# Tuning a minibinder against an SCP2 domain-containing protein

The target is an SCP2 domain-containing protein from Bacillaceae, and the starting design is a helical minibinder of 94 residues. All structures and effects described here are a model's predictions, unverified by experiment.

Target: MEKEVIRMLDECKMRYHLKALMPEKPFLVTFDNGSEAMTIALGRRVELAVVSLENPEADFLITGSPGCIQELLNGKEKLSLLSRRNEVKVTGTFRGLLFVESILTLCRVHDSEPVVI

Starting design: GLREILREAREAFEDVFGALLILARDRAFPEEVRDLVEGFLDEIDDYLRRKVRGRLSAEDAALIEEVREEAKGERLGPREFFEALERRVARRAA

The binder meets a mostly helical site with its first two helices and the loop between them. Helix 1 runs from the target's Phe94, Arg95 and Leu98 to its His17, Ala20 and Leu21. The loop rests against target Arg15, His17, Leu18 and Leu106, while helix 2 follows the target helix bearing Phe94, Leu98, Glu101, Ser102 and Thr105. Each round makes substitutions in the current lead, the best binder so far.

## Round 1

A12T + D15R + L23M: predicted binding deteriorates sharply versus the starting design. The model cannot place this variant reliably, so only the old contacts offer clues. Binder Ala12 lies against target Phe94 and Arg95, and binder Leu23 against target His17 and Leu21. Binder Asp15 forms a salt bridge with target Arg95, which an arginine could turn into repulsion, though any of the changes may contribute.

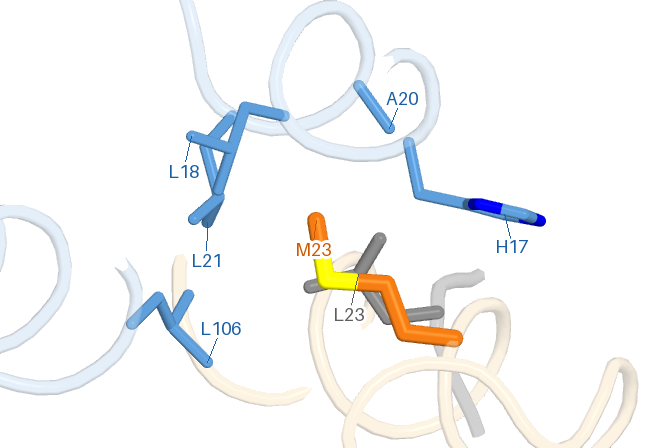
L23M near target His17, Leu18 and Leu21, with the old side chain in gray, the new one in orange and target residues in blue. The close-ups each come from a single predicted structure, whose polar contacts are dashed; only those that persist from model to model count as bonds in the text.

## Round 2

With E43M, the binder is expected to bind more tightly. In helix 2, Glu43 touches target Ser80 and Leu98 but sits near the like charge of target Glu101. Methionine keeps those contacts and adds others with target Leu97 and Glu101. The gain probably comes from removing repulsion and placing a flexible, nonpolar chain beside the leucines. This variant becomes the lead.

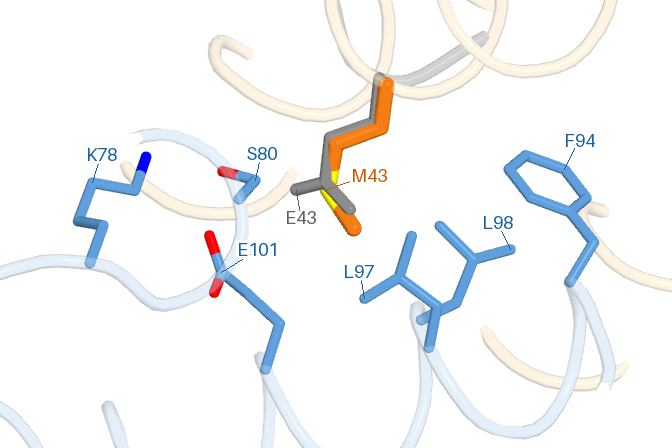
E43M among target Ser80, Leu97, Leu98 and Glu101.

## Round 3

In silico, A12F + I22L + V33F should lower affinity greatly. No dependable binding arrangement emerges. In the lead, binder Ile22 touches target Ala20, and binder Val33 only grazes target Leu106. A ring replacing Ala12 may crowd target Phe94 and Arg95, although the other new ring could also be hard to accommodate.

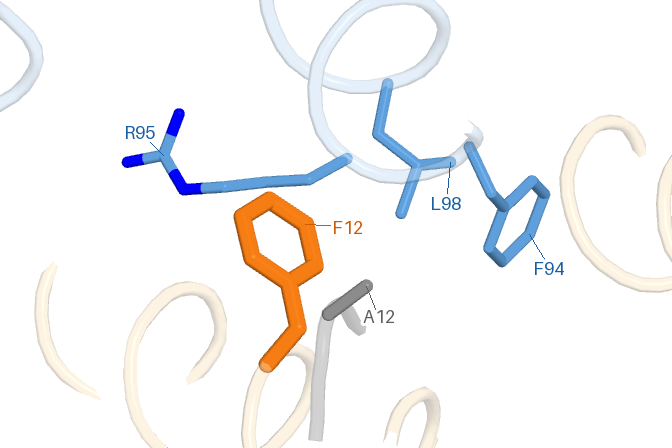
A12F, laid onto the earlier design's pose, beside target Phe94, Arg95 and Leu98.

## Round 4

Of the current lead and the V16Q + F29Y + L36I variant, the better predicted binder is the variant. Binder Val16 offers only a nonpolar contact with target Leu98; glutamine keeps it and hydrogen-bonds to target Arg95 and Ser102. In the loop, Tyr29 retains the contacts with target Arg15, Leu18 and Leu106 and adds His17. Binder Ile36 stays against target Ser102, Thr105 and Leu106 but leaves Glu101.

Elsewhere, binder Glu32 gains a salt bridge to target Arg15 and binder Asp35 a backbone hydrogen bond with target Lys78, while binder Asp46 loses its bridge to target Arg84. The new polar pairings plausibly help, but the credit is shared, and all three substitutions carry forward.

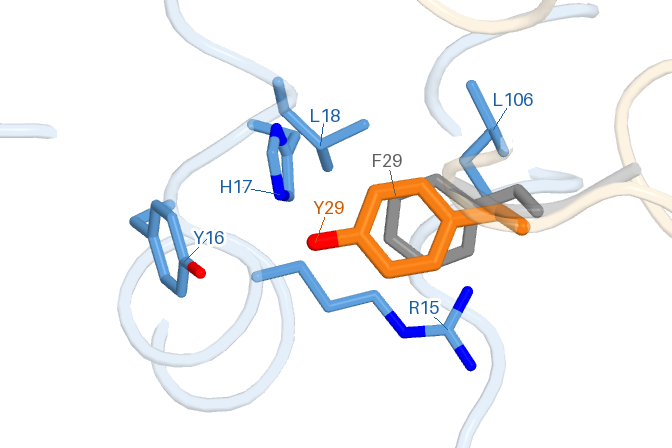
F29Y beside target Arg15, Tyr16, His17, Leu18 and Leu106.

## Round 5

A19L + Y47H + R50E makes predicted binding weaker. Binder Leu19 and His47 keep their predecessors' partners, target Leu21 and Phe94 respectively, while Glu50 gives up a faint contact with target Ser83. Binder Asp42 and Asp45 gain salt bridges to target Arg84, but binder Ile22 leaves target Ala20 and binder Tyr29 leaves target Leu18. Perhaps the larger Leu19 nudges that end of the interface apart. The lead stands.

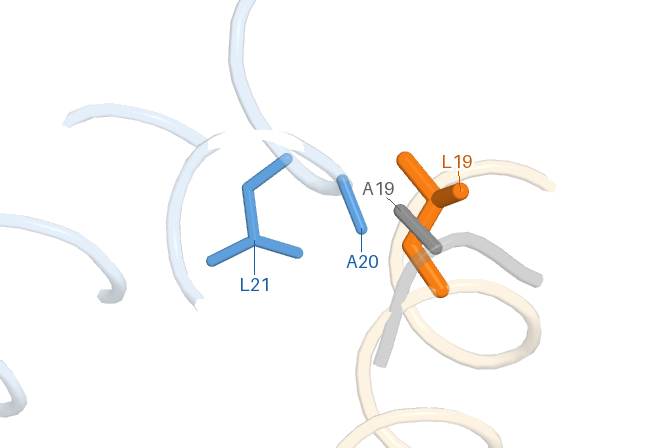
A19L next to target Ala20 and Leu21.

## Round 6

A9G + A12V: modelled binding falls far below that of the current lead. The variant's placement is uncertain. Both helix 1 alanines touch target Phe94, and Ala12 also meets target Arg95. Glycine removes a methyl group and tends to loosen helices, whereas valine adds branched bulk, so either could spoil a close fit.

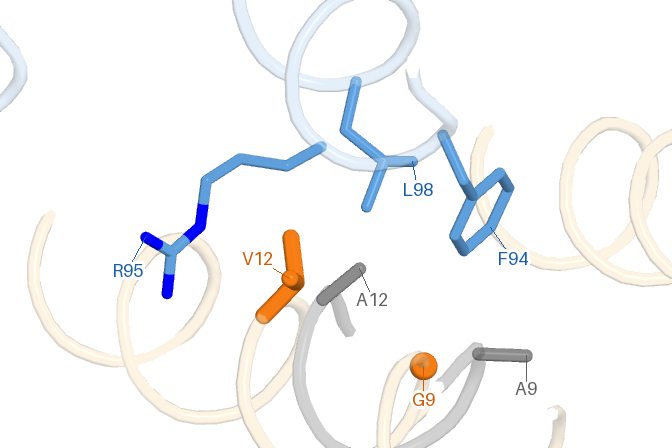
A12V and A9G near target Phe94, Arg95 and Leu98.

## Round 7

With D35E + R50Y, the binder is expected to hold the target more tightly. At binder position 35, the longer acid trades a backbone hydrogen bond with target Lys78 for a salt bridge to target Arg108. Binder Tyr50 lies against target Arg84 and hydrogen-bonds to it, replacing a positive charge that may have been unwelcome there.

Binder Tyr29 also gains a hydrogen bond to the backbone of target Arg15. Binder Asp46 recovers its bridge to target Arg84, although binder Asp15 loses its own to target Arg95. Both substitutions join the lead.

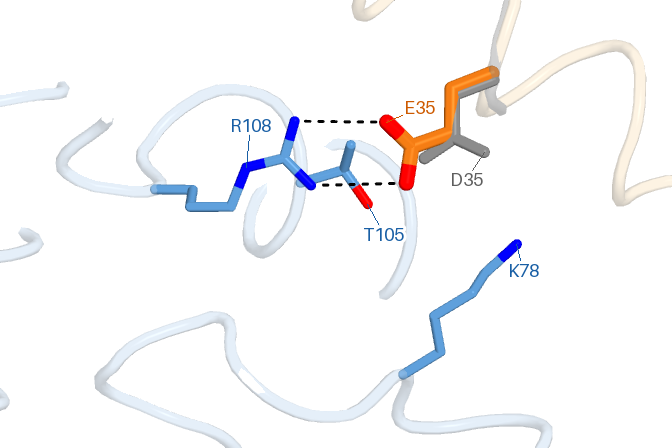
D35E with target Lys78, Thr105 and Arg108.

## Round 8

In silico, F40L + Y47H + A61E should raise affinity. Binder Leu40 only brushes target Leu98, where phenylalanine made firmer contact. Binder His47 remains against target Phe94, and position 61, in helix 3, has no lasting target contact before or after. The bridge from binder Asp15 to target Arg95 returns, but the contacts otherwise explain little. All three carry forward, including Y47H, which fared differently with other companions in round 5.

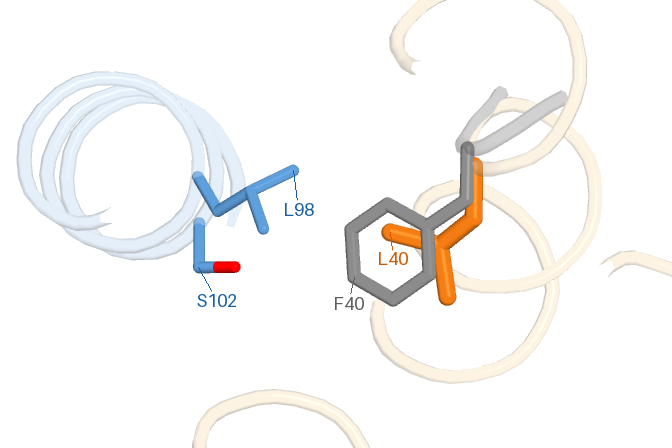
F40L near target Leu98 and Ser102.

## Round 9

Between the current lead and the A12Q + E35A + M43Q variant, the better predicted binder is the lead, by far. The model finds no trustworthy complex. Binder Ala35 cannot form the bridge to target Arg108, Gln43 brings a polar amide to the site beside target Leu97 and Leu98, and Gln12 adds bulk near target Phe94. Each is a plausible cost.

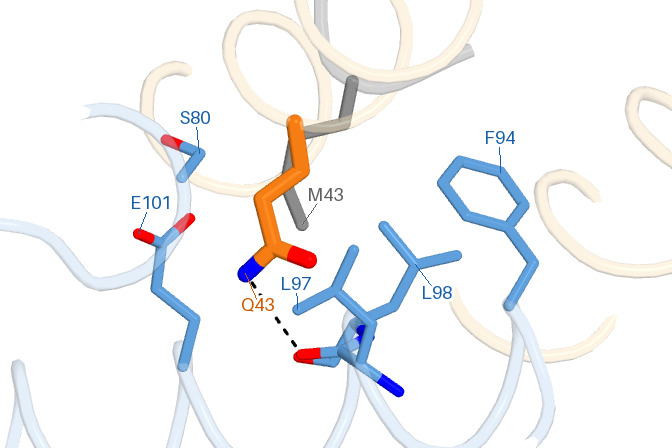
M43Q among target Ser80, Leu97, Leu98 and Glu101.

## Round 10

Q16M + Y29F makes computed binding much weaker. In the lead, binder Tyr29 now hydrogen-bonds to the backbone of target Arg15, Tyr16 and His17. Phenylalanine preserves the ring's contacts but, lacking the hydroxyl, loses those bonds. Binder Met16 touches target Leu98 and Phe99 but forfeits the hydrogen bonds to Arg95 and Ser102. The bridge from binder Glu32 to target Arg15 also disappears. Nonpolar contact alone seems a poor replacement for these polar links.

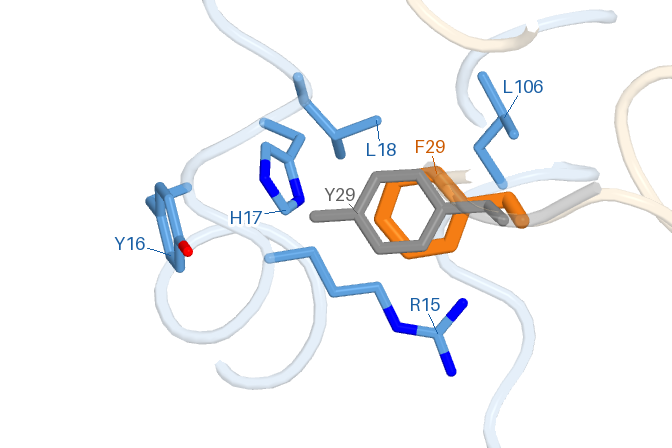
Y29F beside target Arg15, Tyr16, His17, Leu18 and Leu106.

## Round 11

Q16N + L23Y + M43K: predicted binding deteriorates severely versus the current lead. With no reliable structure, explanations are tentative. Binder Asn16 may be too short to span target Arg95 and Ser102, and Tyr23 may crowd target His17 and Leu21. Binder Lys43 could in principle pair with target Glu101, but it also puts a charge beside the target's leucines.

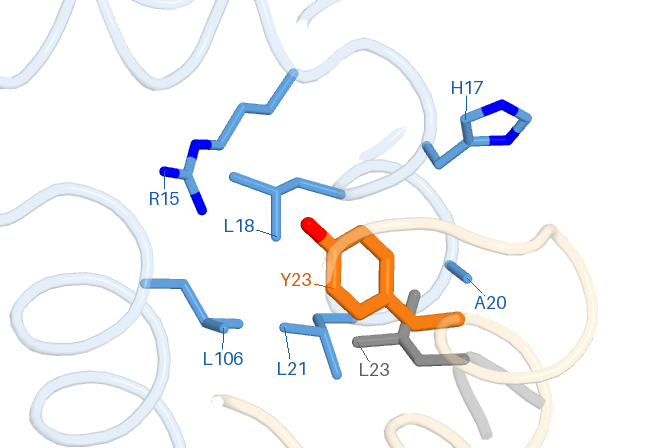
L23Y near target His17, Leu18, Ala20 and Leu21.

## Round 12

With D15N + D26H + D42Y, the binder is expected to bind about as tightly as the lead. Binder Asn15 swaps the salt bridge to target Arg95 for a hydrogen bond, while binder Gln16 loses its bond to that arginine. Binder His26 makes fuller contact with target His17, and binder Tyr42 meets target Leu81 where aspartate only skimmed Arg84. Gains and losses may cancel, and the lead is unchanged.

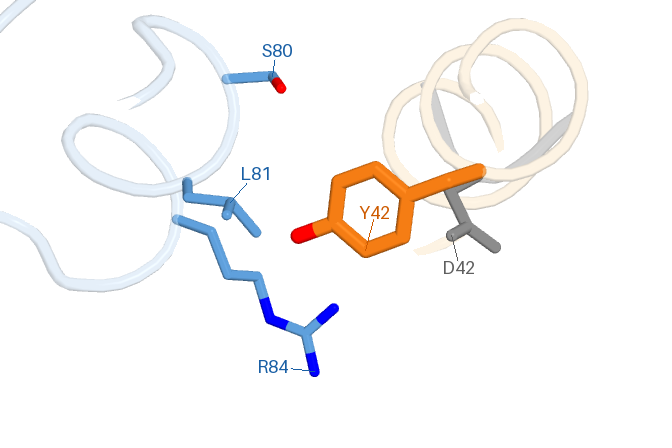
D42Y near target Ser80, Leu81 and Arg84.

## Round 13

In silico, I36L should lower affinity. Restoring the binder's original leucine keeps the contacts with target Ser102, Thr105 and Leu106 and adds Glu101, while binder Tyr50 regains contact with target Arg84. These additions do not explain the decline. Isoleucine, which branches nearer the backbone, may simply fit this surface better, and it stays.

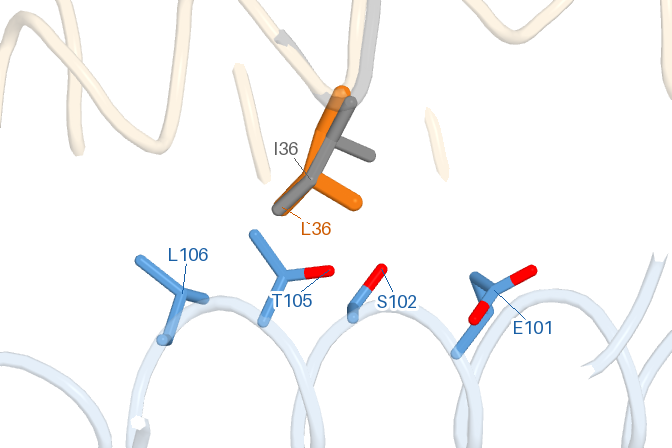
I36L against target Glu101, Ser102, Thr105 and Leu106.

## Round 14

Of the current lead and the Q16L + L20M + Y29L variant, the lead is predicted to be the far better binder. The variant cannot be positioned with any certainty. Leucines at binder positions 16 and 29 cannot supply the side-chain hydrogen bonds to target Arg95, Ser102 and the backbone around Tyr16, a likely cost. Binder Leu20 only just reaches target Leu21 and Ser102, and the effect of methionine there is unclear.

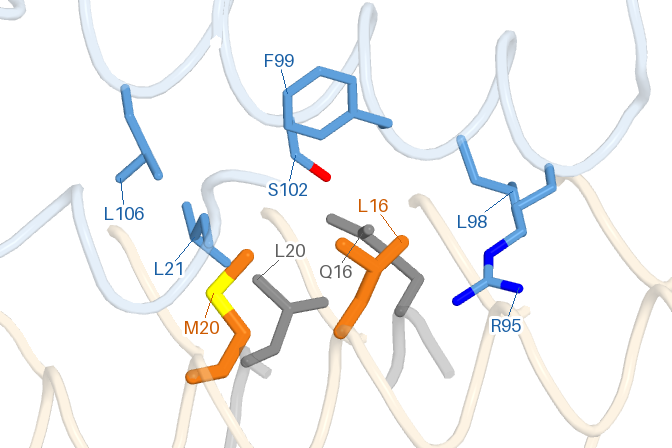
Q16L and L20M near target Leu21, Arg95, Leu98 and Ser102.

## Round 15

E35D makes predicted binding weaker. Binder Asp35 still forms a salt bridge with target Arg108, so the partners alone do not account for the loss. Glutamate's extra methylene may allow better geometry, and glutamate generally suits helices better. The lead keeps Glu35.

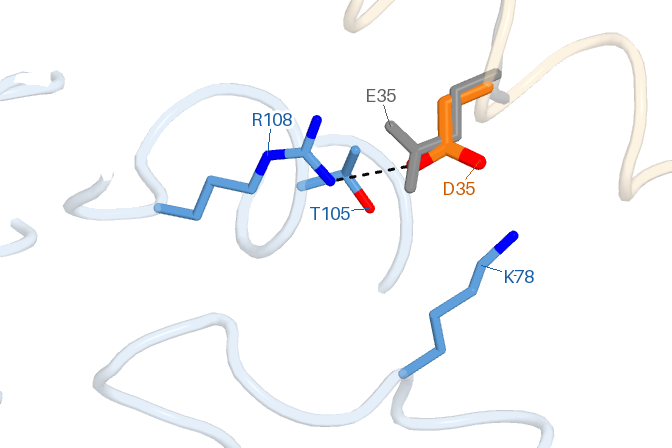
E35D with target Lys78, Thr105 and Arg108.

## Round 16

I36H: computed binding drops steeply relative to the current lead. Binder His36 touches target Glu101 and Ser102 but abandons Thr105 and Leu106. The disturbance spreads, separating binder Tyr29 from target Leu106 and binder Ala12 from target Phe94, and breaking the hydrogen bond from binder Gln16 to target Arg95. A flat, polar ring apparently cannot stand in for a compact aliphatic chain here.

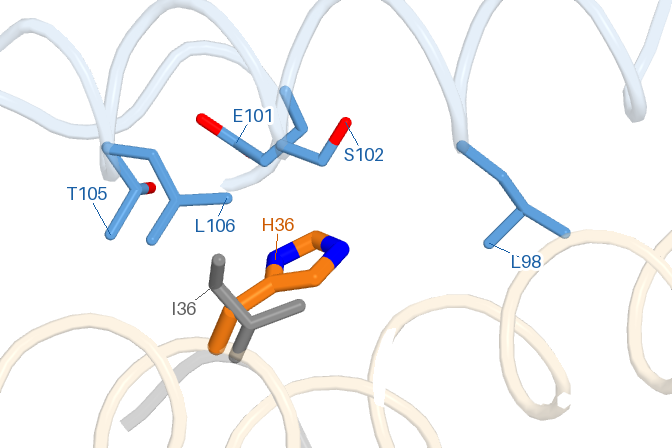
I36H near target Glu101, Ser102, Thr105 and Leu106.

## Round 17

With Q16D + E35V, the binder is expected to bind far less tightly. The model settles on no credible arrangement. Binder Asp16 might seem a good match for target Arg95, but it is shorter than glutamine and would put a charge beside target Leu98. Binder Val35, meanwhile, cannot pair with target Arg108.

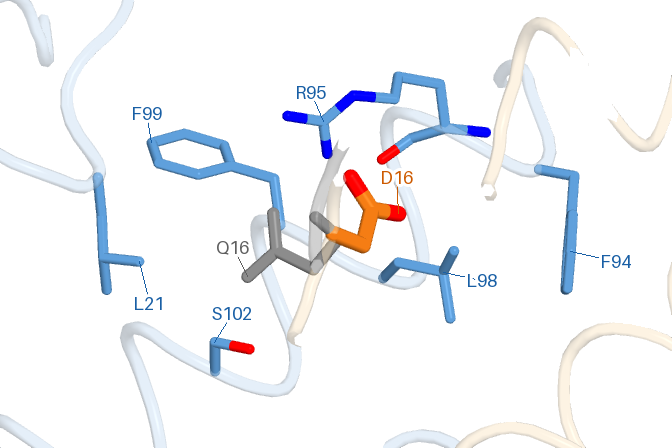
Q16D, laid onto the earlier design's pose, near target Arg95, Leu98 and Ser102.

## Round 18

In silico, E32Q + E35K + M43F should cut affinity drastically. How this variant would sit is unresolved. The binder acids that pair with target Arg15 and Arg108 become neutral and positive respectively, so attraction may give way to repulsion. Binder Phe43 remains nonpolar, but its rigid ring may fit less easily than methionine beside target Leu97 and Leu98.

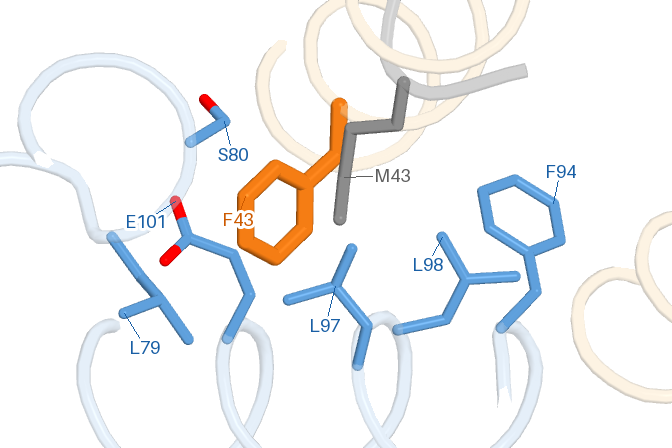
M43F among target Ser80, Phe94, Leu97, Leu98 and Glu101.

## Round 19

Between the current lead and the A9I + A12P + Y29R variant, the prediction strongly favors the lead. No well-defined complex appears. Binder Ile9 adds bulk against target Phe94, and Pro12 probably distorts helix 1. Binder Arg29 replaces the ring and hydroxyl with a positive charge close to target Arg15. Their separate effects cannot be told apart.

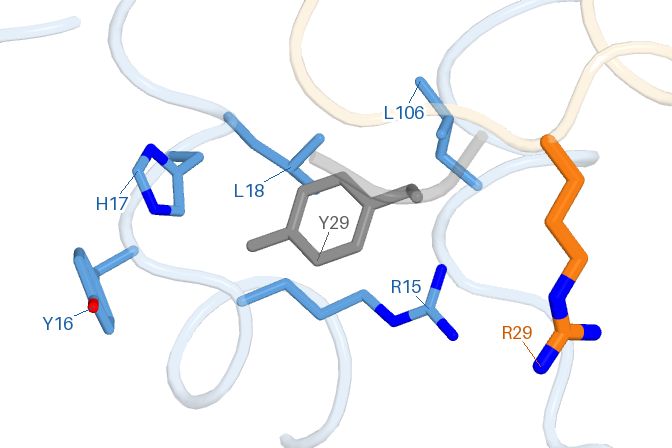
Y29R, laid onto the earlier design's pose, beside target Arg15, Tyr16, His17 and Leu106.

## The resulting design

The best design is the lead from round 8, carrying V16Q + F29Y + D35E + L36I + F40L + E43M + Y47H + R50Y + A61E. It is predicted to bind far better than the starting design, and its interface is modelled with confidence.

Final design: GLREILREAREAFEDQFGALLILARDRAYPEEVREIVEGLLDMIDDHLRYKVRGRLSAEDEALIEEVREEAKGERLGPREFFEALERRVARRAA

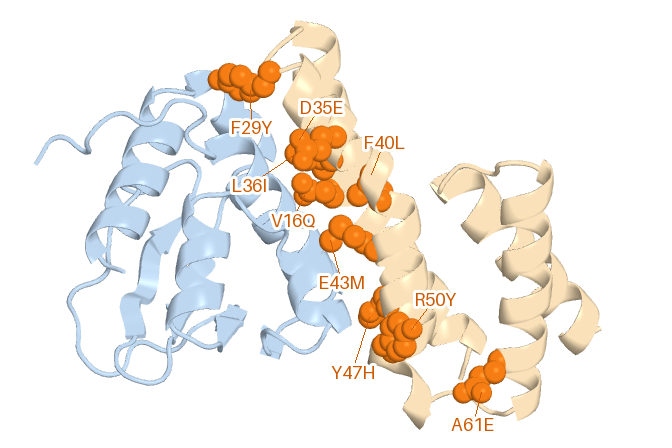
The whole final complex, with the target in pale blue, the binder in pale orange and side chains that differ from the start as orange spheres.

## What this target wants

The clearest preferences come from single substitutions in the binder's helix 2. The predictions favor methionine over glutamate at 43, beside target Leu97, Leu98 and Glu101. They favor isoleucine over leucine, and especially over histidine, at 36, against target Thr105 and Leu106. At 35, facing target Arg108, glutamate is preferred to aspartate.

Combined substitutions give less direct evidence. They point to glutamine at binder position 16, bonding to target Arg95 and Ser102, and tyrosine at 29, whose ring fits by target Leu18 and Leu106 while its hydroxyl reaches the target backbone. Alanines at binder positions 9 and 12 appear to suit the close approach to target Phe94: every variant altering either fares far worse in the model, though always with more than one change.

The favored design also keeps nonpolar Ala19, Ile22 and Leu23 along the target's Ala20 and Leu21, and acids at 15, 32 and 46 opposite target Arg95, Arg15 and Arg84, although asparagine at 15 is tolerated in one combination. Overall, the predictions argue against bulk at binder position 12, charge at 43, positive residues facing the target's arginines, and trading well-placed hydrogen bonds for nonpolar contact alone.